The target was a PqqD family protein from Streptococcus.

Target sequence: MLEKNPFVTEKYQDNNLFLIYNNKVHILTGIAPFIWESIRNGISREYLLAEILNNYDVKEKKAEKDLEKIIKKLLVLGVLTEK

Starting nanobody, numbered sequentially along its chain: QVQLQESGGGLVQAGGSLRLSCAASGRTISTFHVGWYRQAPGKEREFVATILVSGYTFYADSVKGRFTISRDNAKNTVYLQMNSLKPEDTAVYYCAAVDAEENDILTLDEKDFAYWGQGTQVTVSS

Backbone model:
């Protein structure tokens, strides 16, 4: 179950999403803002993948790769947690 | 691979201006996020400015309003225009780049940048 860290500040500017946490700024580009915005109520990776495929014209293997890469980095940065 | 070469550094009096260039070769810079970092003697390397492939720019608070980053894809070059220079801007300035297709999250940490120039010295006298 994926959950956003409640201490993260979100700022949107010019199609970029900024996450501010631990005095650091992280700029989410490409598909990453959509993935972050789709994380609600402890959503699963399966539902996130379905959301990507429903909103982007992309092959399933590429969507899976991009999702796992982005989720992994968000977890390492501490802006996302998993229970 | 992309190679980065900085130029335009030098000695300038406080209040003056310099324009740094970061010329890329080997690959077009148009698909890269590009940043400038600087390192003063005895200090850690610090973020100065970045320009995304989208054209979006972001600046460290210490340079905001004085420095401007820009991109000229036809010349395969990124610029840093530095105005109202202060002695505390004295440092070696480094250009850095990362392939935007491989990096959807940019932390403004030097570890996110894969390619680096050799640096150009900027010295601001009082």

Every structure and binding effect described here was computed, not measured.

The first round made the swap I105Q in the binder's CDR3, which was predicted to be tolerated. The isoleucine had rested against target L28, K73 and L74, with a backbone hydrogen bond to K73. Glutamine made only a hydrogen bond to K73, but the binder also docked differently, so the result said little about polar residues in the original arrangement. The starting design remained the baseline.

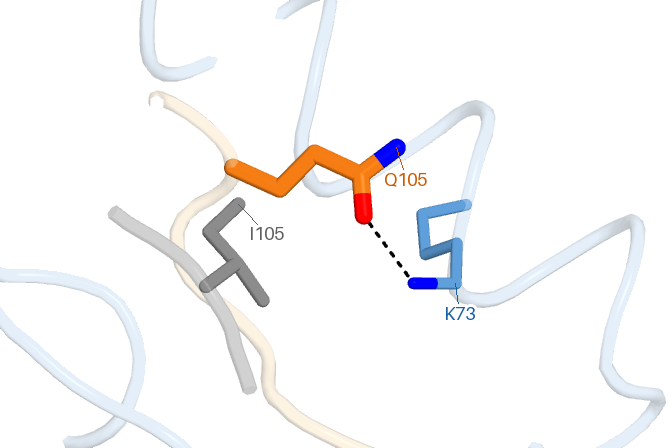
I105Q near target K73, with the old binder laid onto the new pose, the old side chain gray, the new one orange and the target blue. These views use one predicted model apiece and draw its polar contacts as dashes; the description keeps to bonds found in a majority of the models.

L52S, in CDR2, was predicted to be damaging and was dropped. The leucine had only grazed target N16, I27 and T29, yet with serine the binder could not be placed reliably. Such light contact hardly explained the loss; the leucine may have supported the binder's own loops.

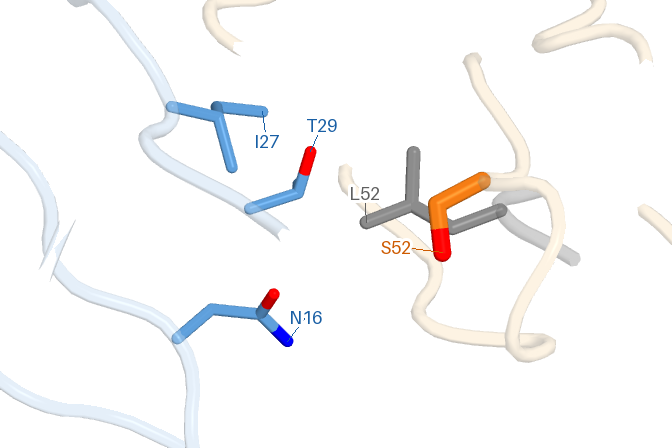
L52S beside target N16, I27 and T29.

For D104R, in CDR3, the predicted effect was positive. Arginine kept the backbone hydrogen bonds to target T29 and the contact with I70, and also reached G30, suggesting that a longer side chain covered this surface better. Elsewhere, binder E101 gained a salt bridge to target K62, while binder D109 lost one to target K24. This variant became the baseline.

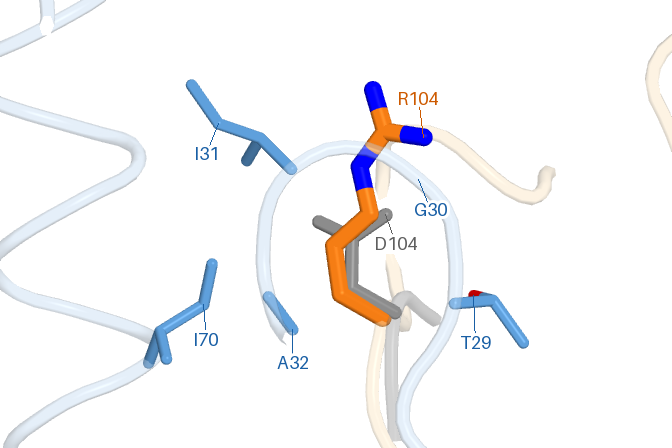
D104R with target T29, G30, I31, A32 and I70.

The CDR3 swap L108E made the nanobody less likely to bind, by the model, and was not kept. A glancing contact with target I27 gave way to an equally faint one with V25. Binder F58 gained contact with target I27, but the salt bridge from binder E101 to target K62 disappeared. A carboxylate was probably a poor neighbor for these nonpolar target residues.

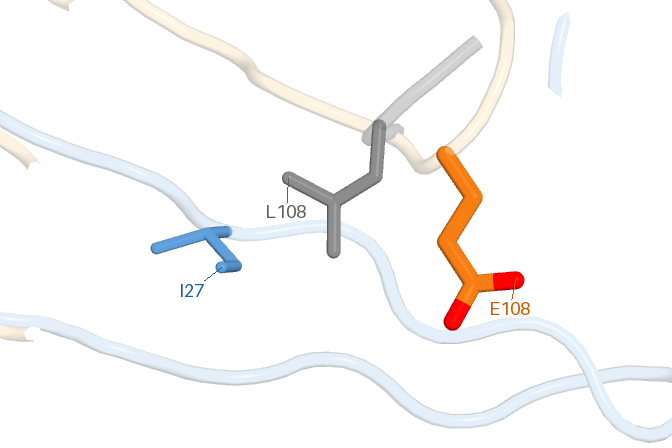
L108E next to target I27.

Y56S, in CDR2, had a neutral predicted effect, leaving the baseline unchanged. The tyrosine had lain against target Q13, D14 and F18, whereas serine merely brushed D14 and N16. Binder E101 lost its salt bridge and binder I105 its hydrogen bond. New contacts may have compensated: binder F58 settled against target F18 and I27, and binder L108 formed a backbone hydrogen bond with target V25.

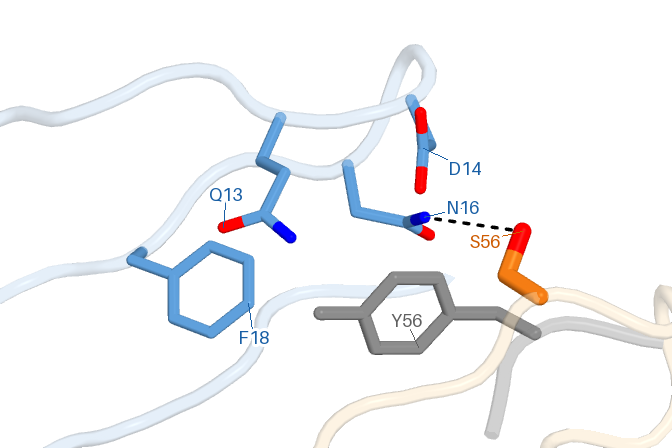
Y56S among target Q13, D14, N16 and F18.

The next round tried D112R in CDR3, and it was predicted to be severely damaging. The aspartate had formed a salt bridge with target K73; after the swap, no dependable binding arrangement emerged. Reversing the charge probably turned attraction to that lysine into repulsion. The binder kept D112.

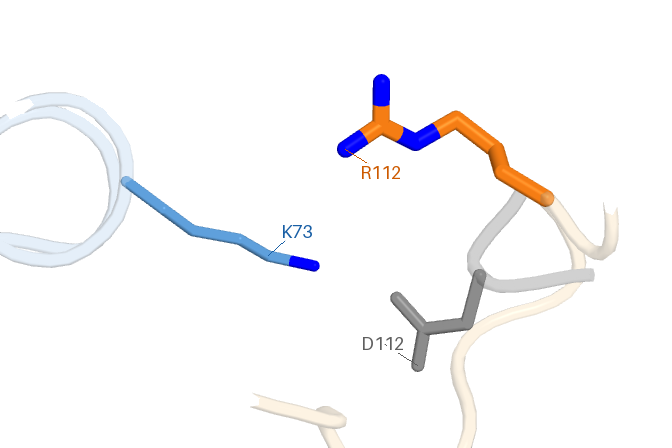
D112R laid onto the earlier design's pose, near target K73.

I105V was predicted to be tolerated, without displacing the baseline. Valine retained the contacts with target L28, K73 and L74 and the backbone hydrogen bond to K73, but no longer reached I70. Binder R104 also lost a hydrogen bond to target T29. Being nonpolar and branched at the beta carbon, like isoleucine, valine apparently preserved enough of the fit.

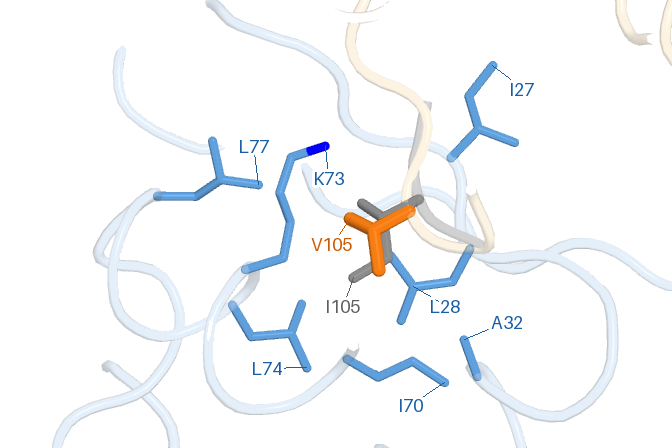
I105V surrounded by target L28, I70, K73 and L74.

With T107S, in CDR3, the model found the nanobody more likely to bind. Threonine had leaned on target H26 and L77, while serine made a hydrogen bond to H26. Removing the methyl group may have let the hydroxyl turn toward the histidine ring. The swap joined R104 in the baseline.

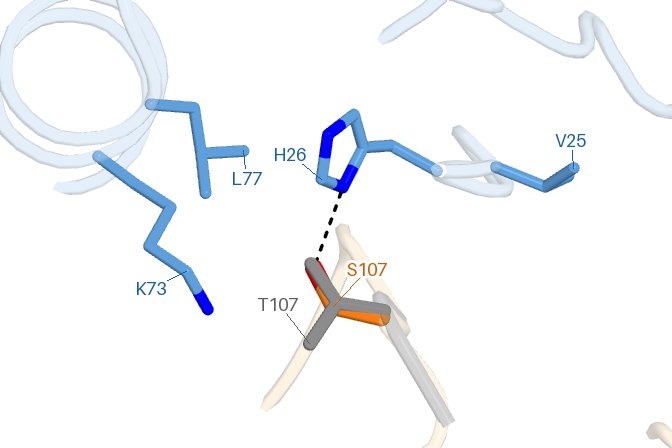
T107S with target V25, H26, K73 and L77.

L108E was then tried on this new baseline, and its predicted effect was negative. The leucine's light touch on target I27 was replaced by no lasting contact. Although binder F58 gained target I27, binder Y56 lost target Q13 and binder S107 lost its hydrogen bond to target H26. In both backgrounds, glutamate seemed to unsettle contacts beyond its own position, and leucine stayed.

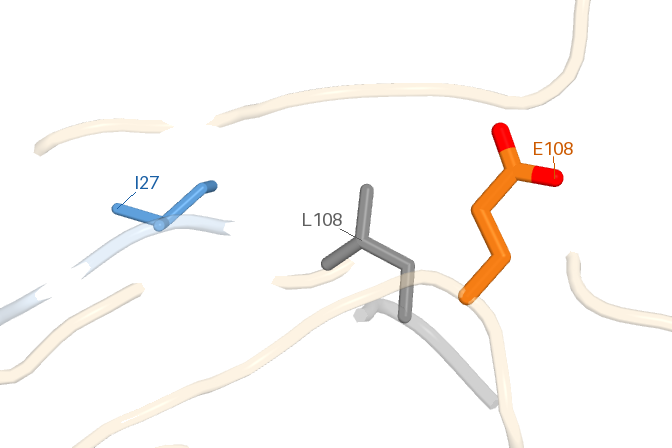
L108E and target I27.

For I105K, the predicted effect was strongly negative, and the swap was discarded. Isoleucine had nestled among target L28, I70, K73 and L74, whereas the lysine variant had no convincing placement. A positive charge would plausibly be costly in this largely hydrophobic site, especially beside target K73.

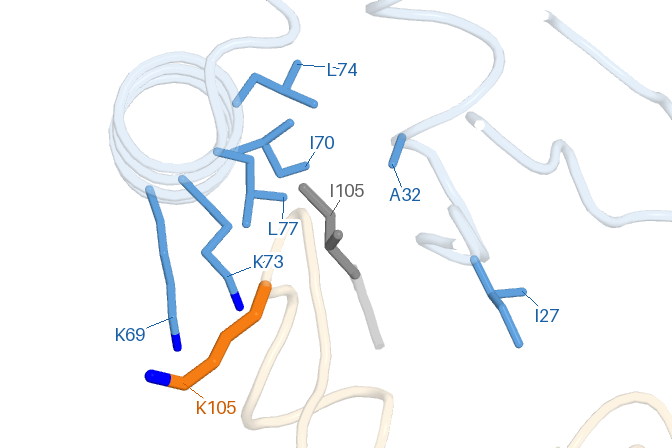
I105K laid onto the earlier design's pose, with target K69, I70, K73 and L74.

I105L was predicted to be damaging, so isoleucine again remained. Leucine kept target L28, K73 and L74, exchanged I70 for L77, and made a backbone hydrogen bond to K73. The contacts alone did not explain the decline, since valine had also lost target I70 without penalty. Leucine branches farther from the backbone, so shape may have mattered as well as hydrophobicity.

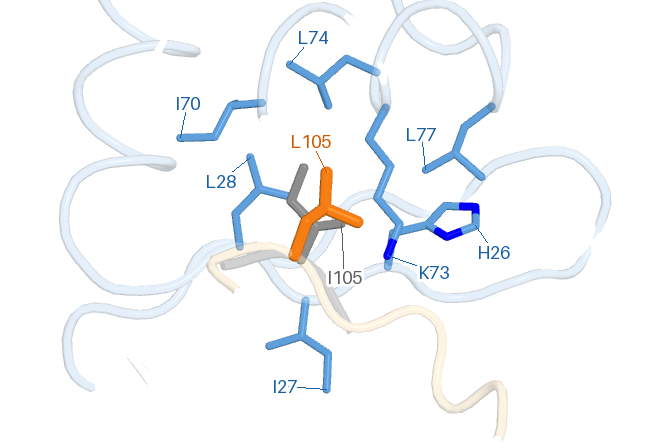
I105L among target L28, I70, K73, L74 and L77.

The pair Y56R/L106V, spanning CDR2 and CDR3, left the nanobody far less likely to bind, by the model. Arginine kept the tyrosine's contacts with target Q13 and F18, adding a hydrogen bond to Q13 and a salt bridge to D14. Valine preserved the leucine's backbone hydrogen bond with target I27 and also pressed against that residue, while binder F58 gained target F18 and I27. These apparent gains did not account for the outcome, and neither swap could be blamed alone. Both were dropped.

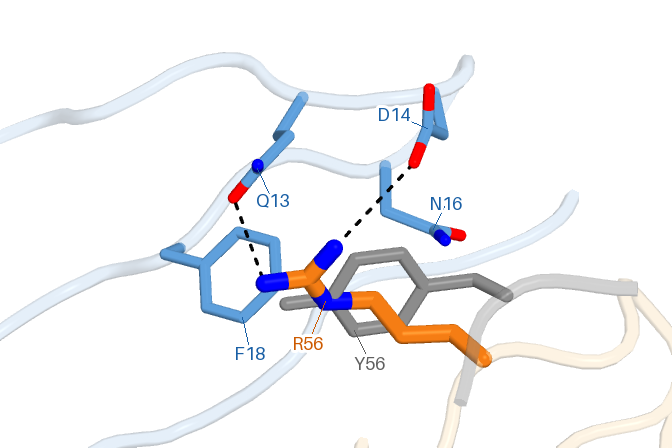
Y56R facing target Q13, D14, N16 and F18.

S54G/R104F, also spanning CDR2 and CDR3, was predicted to be advantageous. Glycine gave up the serine's hydrogen bond to target N16 and made no steady contact. Phenylalanine kept the backbone bonds to target T29 and the contacts with G30 and I70, and extended over I31 and D66. It also removed a positive charge that had sat near target K62. Broader packing and less repulsion were plausible causes, although this round alone could not separate the swaps. Both entered the baseline.

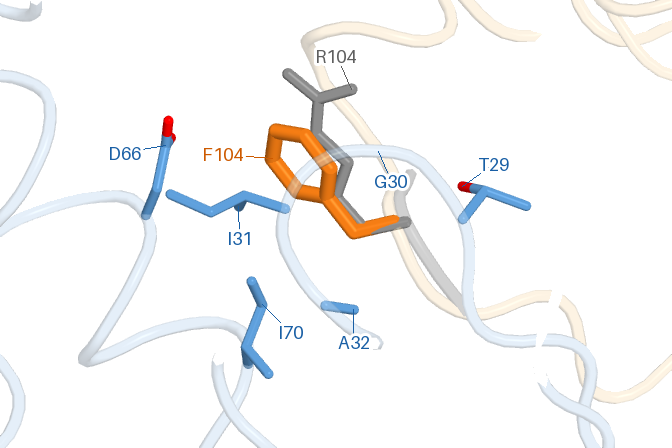
R104F with target T29, G30, I31, D66 and I70.

The predicted effect of Y56I/S107H was negative, and neither swap was kept. Isoleucine touched target D14 in place of Q13 and F18. Histidine maintained a hydrogen bond to target H26 and lay against H26 and L77. Binder F58, L106 and L108 gained contacts, but binder E102 lost its backbone bond to target K69, and binder F104 and I105 lost target G30 and I70, respectively. Either swap might have shifted the way CDR3 sat.

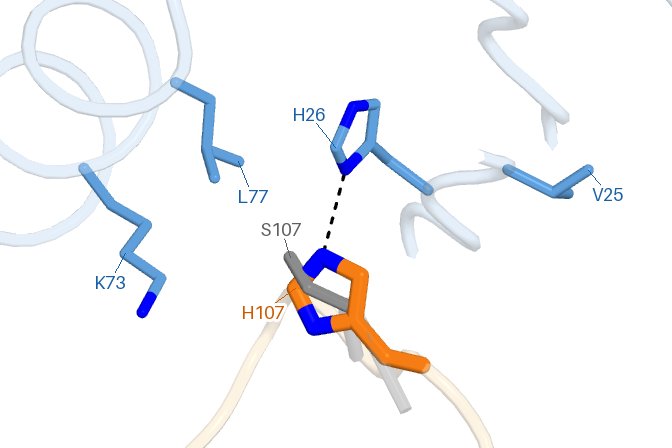
S107H beside target V25, H26, K73 and L77.

By the model, F104L made binding less likely. Leucine held the backbone bonds to target T29 and the contact with I70 but gave up G30, I31 and D66. A new contact between binder F58 and target F18 did not offset the change. The broad aromatic ring seemed to cover a surface that leucine could not, and F104 stayed in the baseline.

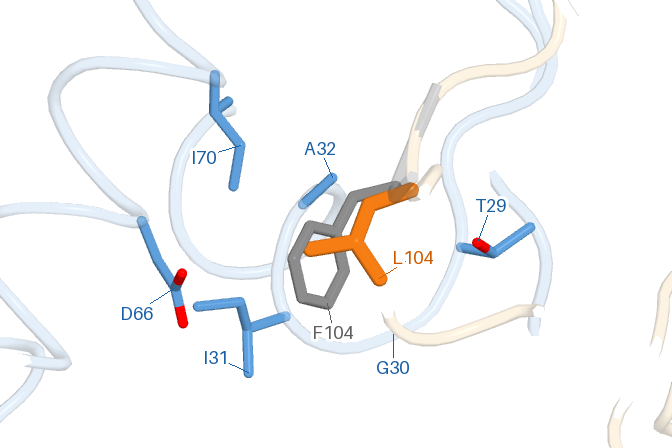
F104L against target T29, G30, I31, D66 and I70.

Together, F104P/I105V were predicted to be highly damaging and were set aside. Proline kept hydrogen bonds to target T29 and contact with I70 but lost G30, I31 and D66. Valine reproduced the isoleucine's contacts, and binder L108 gained target I27. Because I105V had been tolerated on an earlier baseline, suspicion fell on proline, which removes the aromatic ring and constrains the backbone, though it was not tested alone.

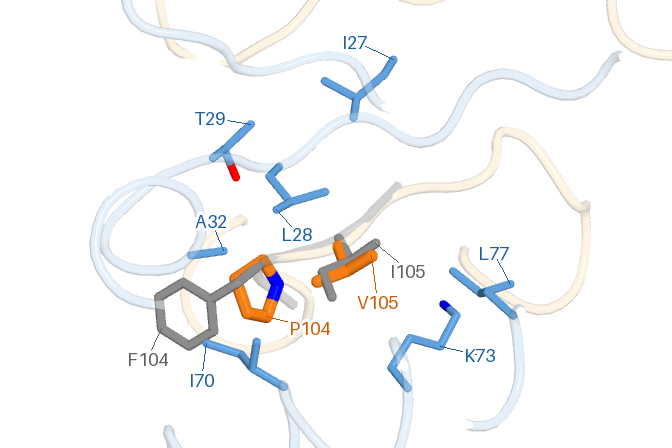
F104P/I105V with target L28, T29, I70 and K73.

The reversal G54S was predicted to be tolerated, and the baseline kept its glycine. Serine only skimmed target N16, where glycine had made no lasting contact. Since restoring serine changed so little, the earlier gain from S54G/R104F could be attributed mainly to the phenylalanine.

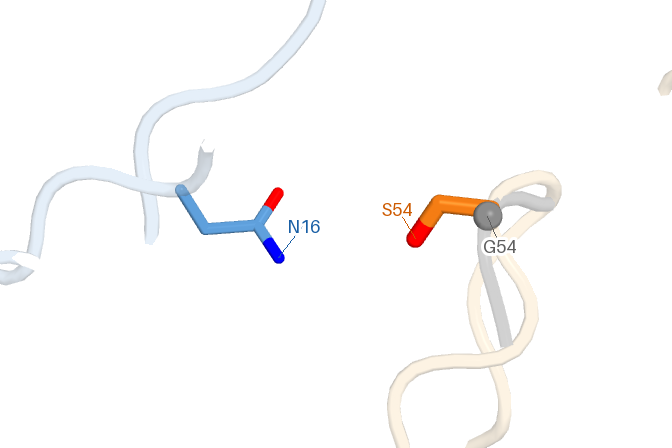
G54S near target N16.

I105H had a strongly negative predicted effect and was not carried forward. Histidine kept contact with target L28 and K73, hydrogen bonded to H26 and reached L77, but lost I70, L74 and the backbone bond to K73. Binder F104 lost target G30, binder S107 its bond to target H26, and binder D112 its salt bridge to target K73, although binder E102 gained one to target K65. The polar ring apparently fitted poorly and disturbed its neighbors.

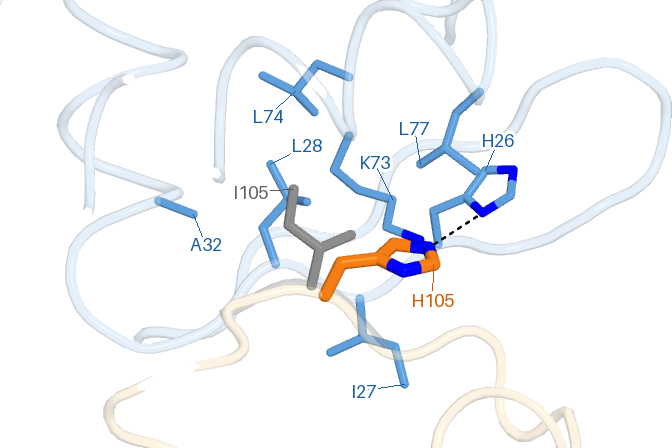
I105H among target H26, L28, K73, L74 and L77.

The best design overall carried S54G/D104F/T107S and was, by the model, far more likely to bind than the starting nanobody, with a confidently predicted interface.

Final sequence: QVQLQESGGGLVQAGGSLRLSCAASGRTISTFHVGWYRQAPGKEREFVATILVGGYTFYADSVKGRFTISRDNAKNTVYLQMNSLKPEDTAVYYCAAVDAEENFILSLDEKDFAYWGQGTQVTVSS

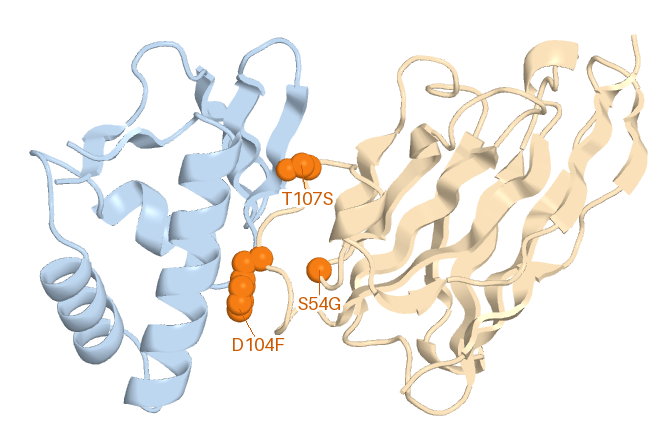
The whole final complex, with the target pale blue, the binder pale orange and the side chains that differ from the start as orange spheres.

For this target, the predictions favored an interface carried by CDR3, with the backbones of binder residues 104 and 106 hydrogen bonded to target T29 and I27. Binder position 104 did best with an aromatic ring spread across target G30, I31, D66 and I70. Position 105 suited a beta-branched hydrophobic residue, isoleucine or valine, against target L28, K73 and L74, and position 107 a small hydroxyl side chain bonded to target H26. Around these, acidic binder residues E101, E102 and D112 paired with target K62, K69 and K73. Outside CDR3, binder H33 hydrogen bonded to target T29 and binder Y56 lay on target Q13 and F18, although serine was tolerated at both 54 and 56.

The predictions disfavored lysine, histidine and even leucine at binder position 105, charge reversal at 112, glutamate at 108, serine at 52 and loss of the aromatic ring at 104. They also went against Y56R/L106V and Y56I/S107H, in which new contacts did not bring better predicted binding.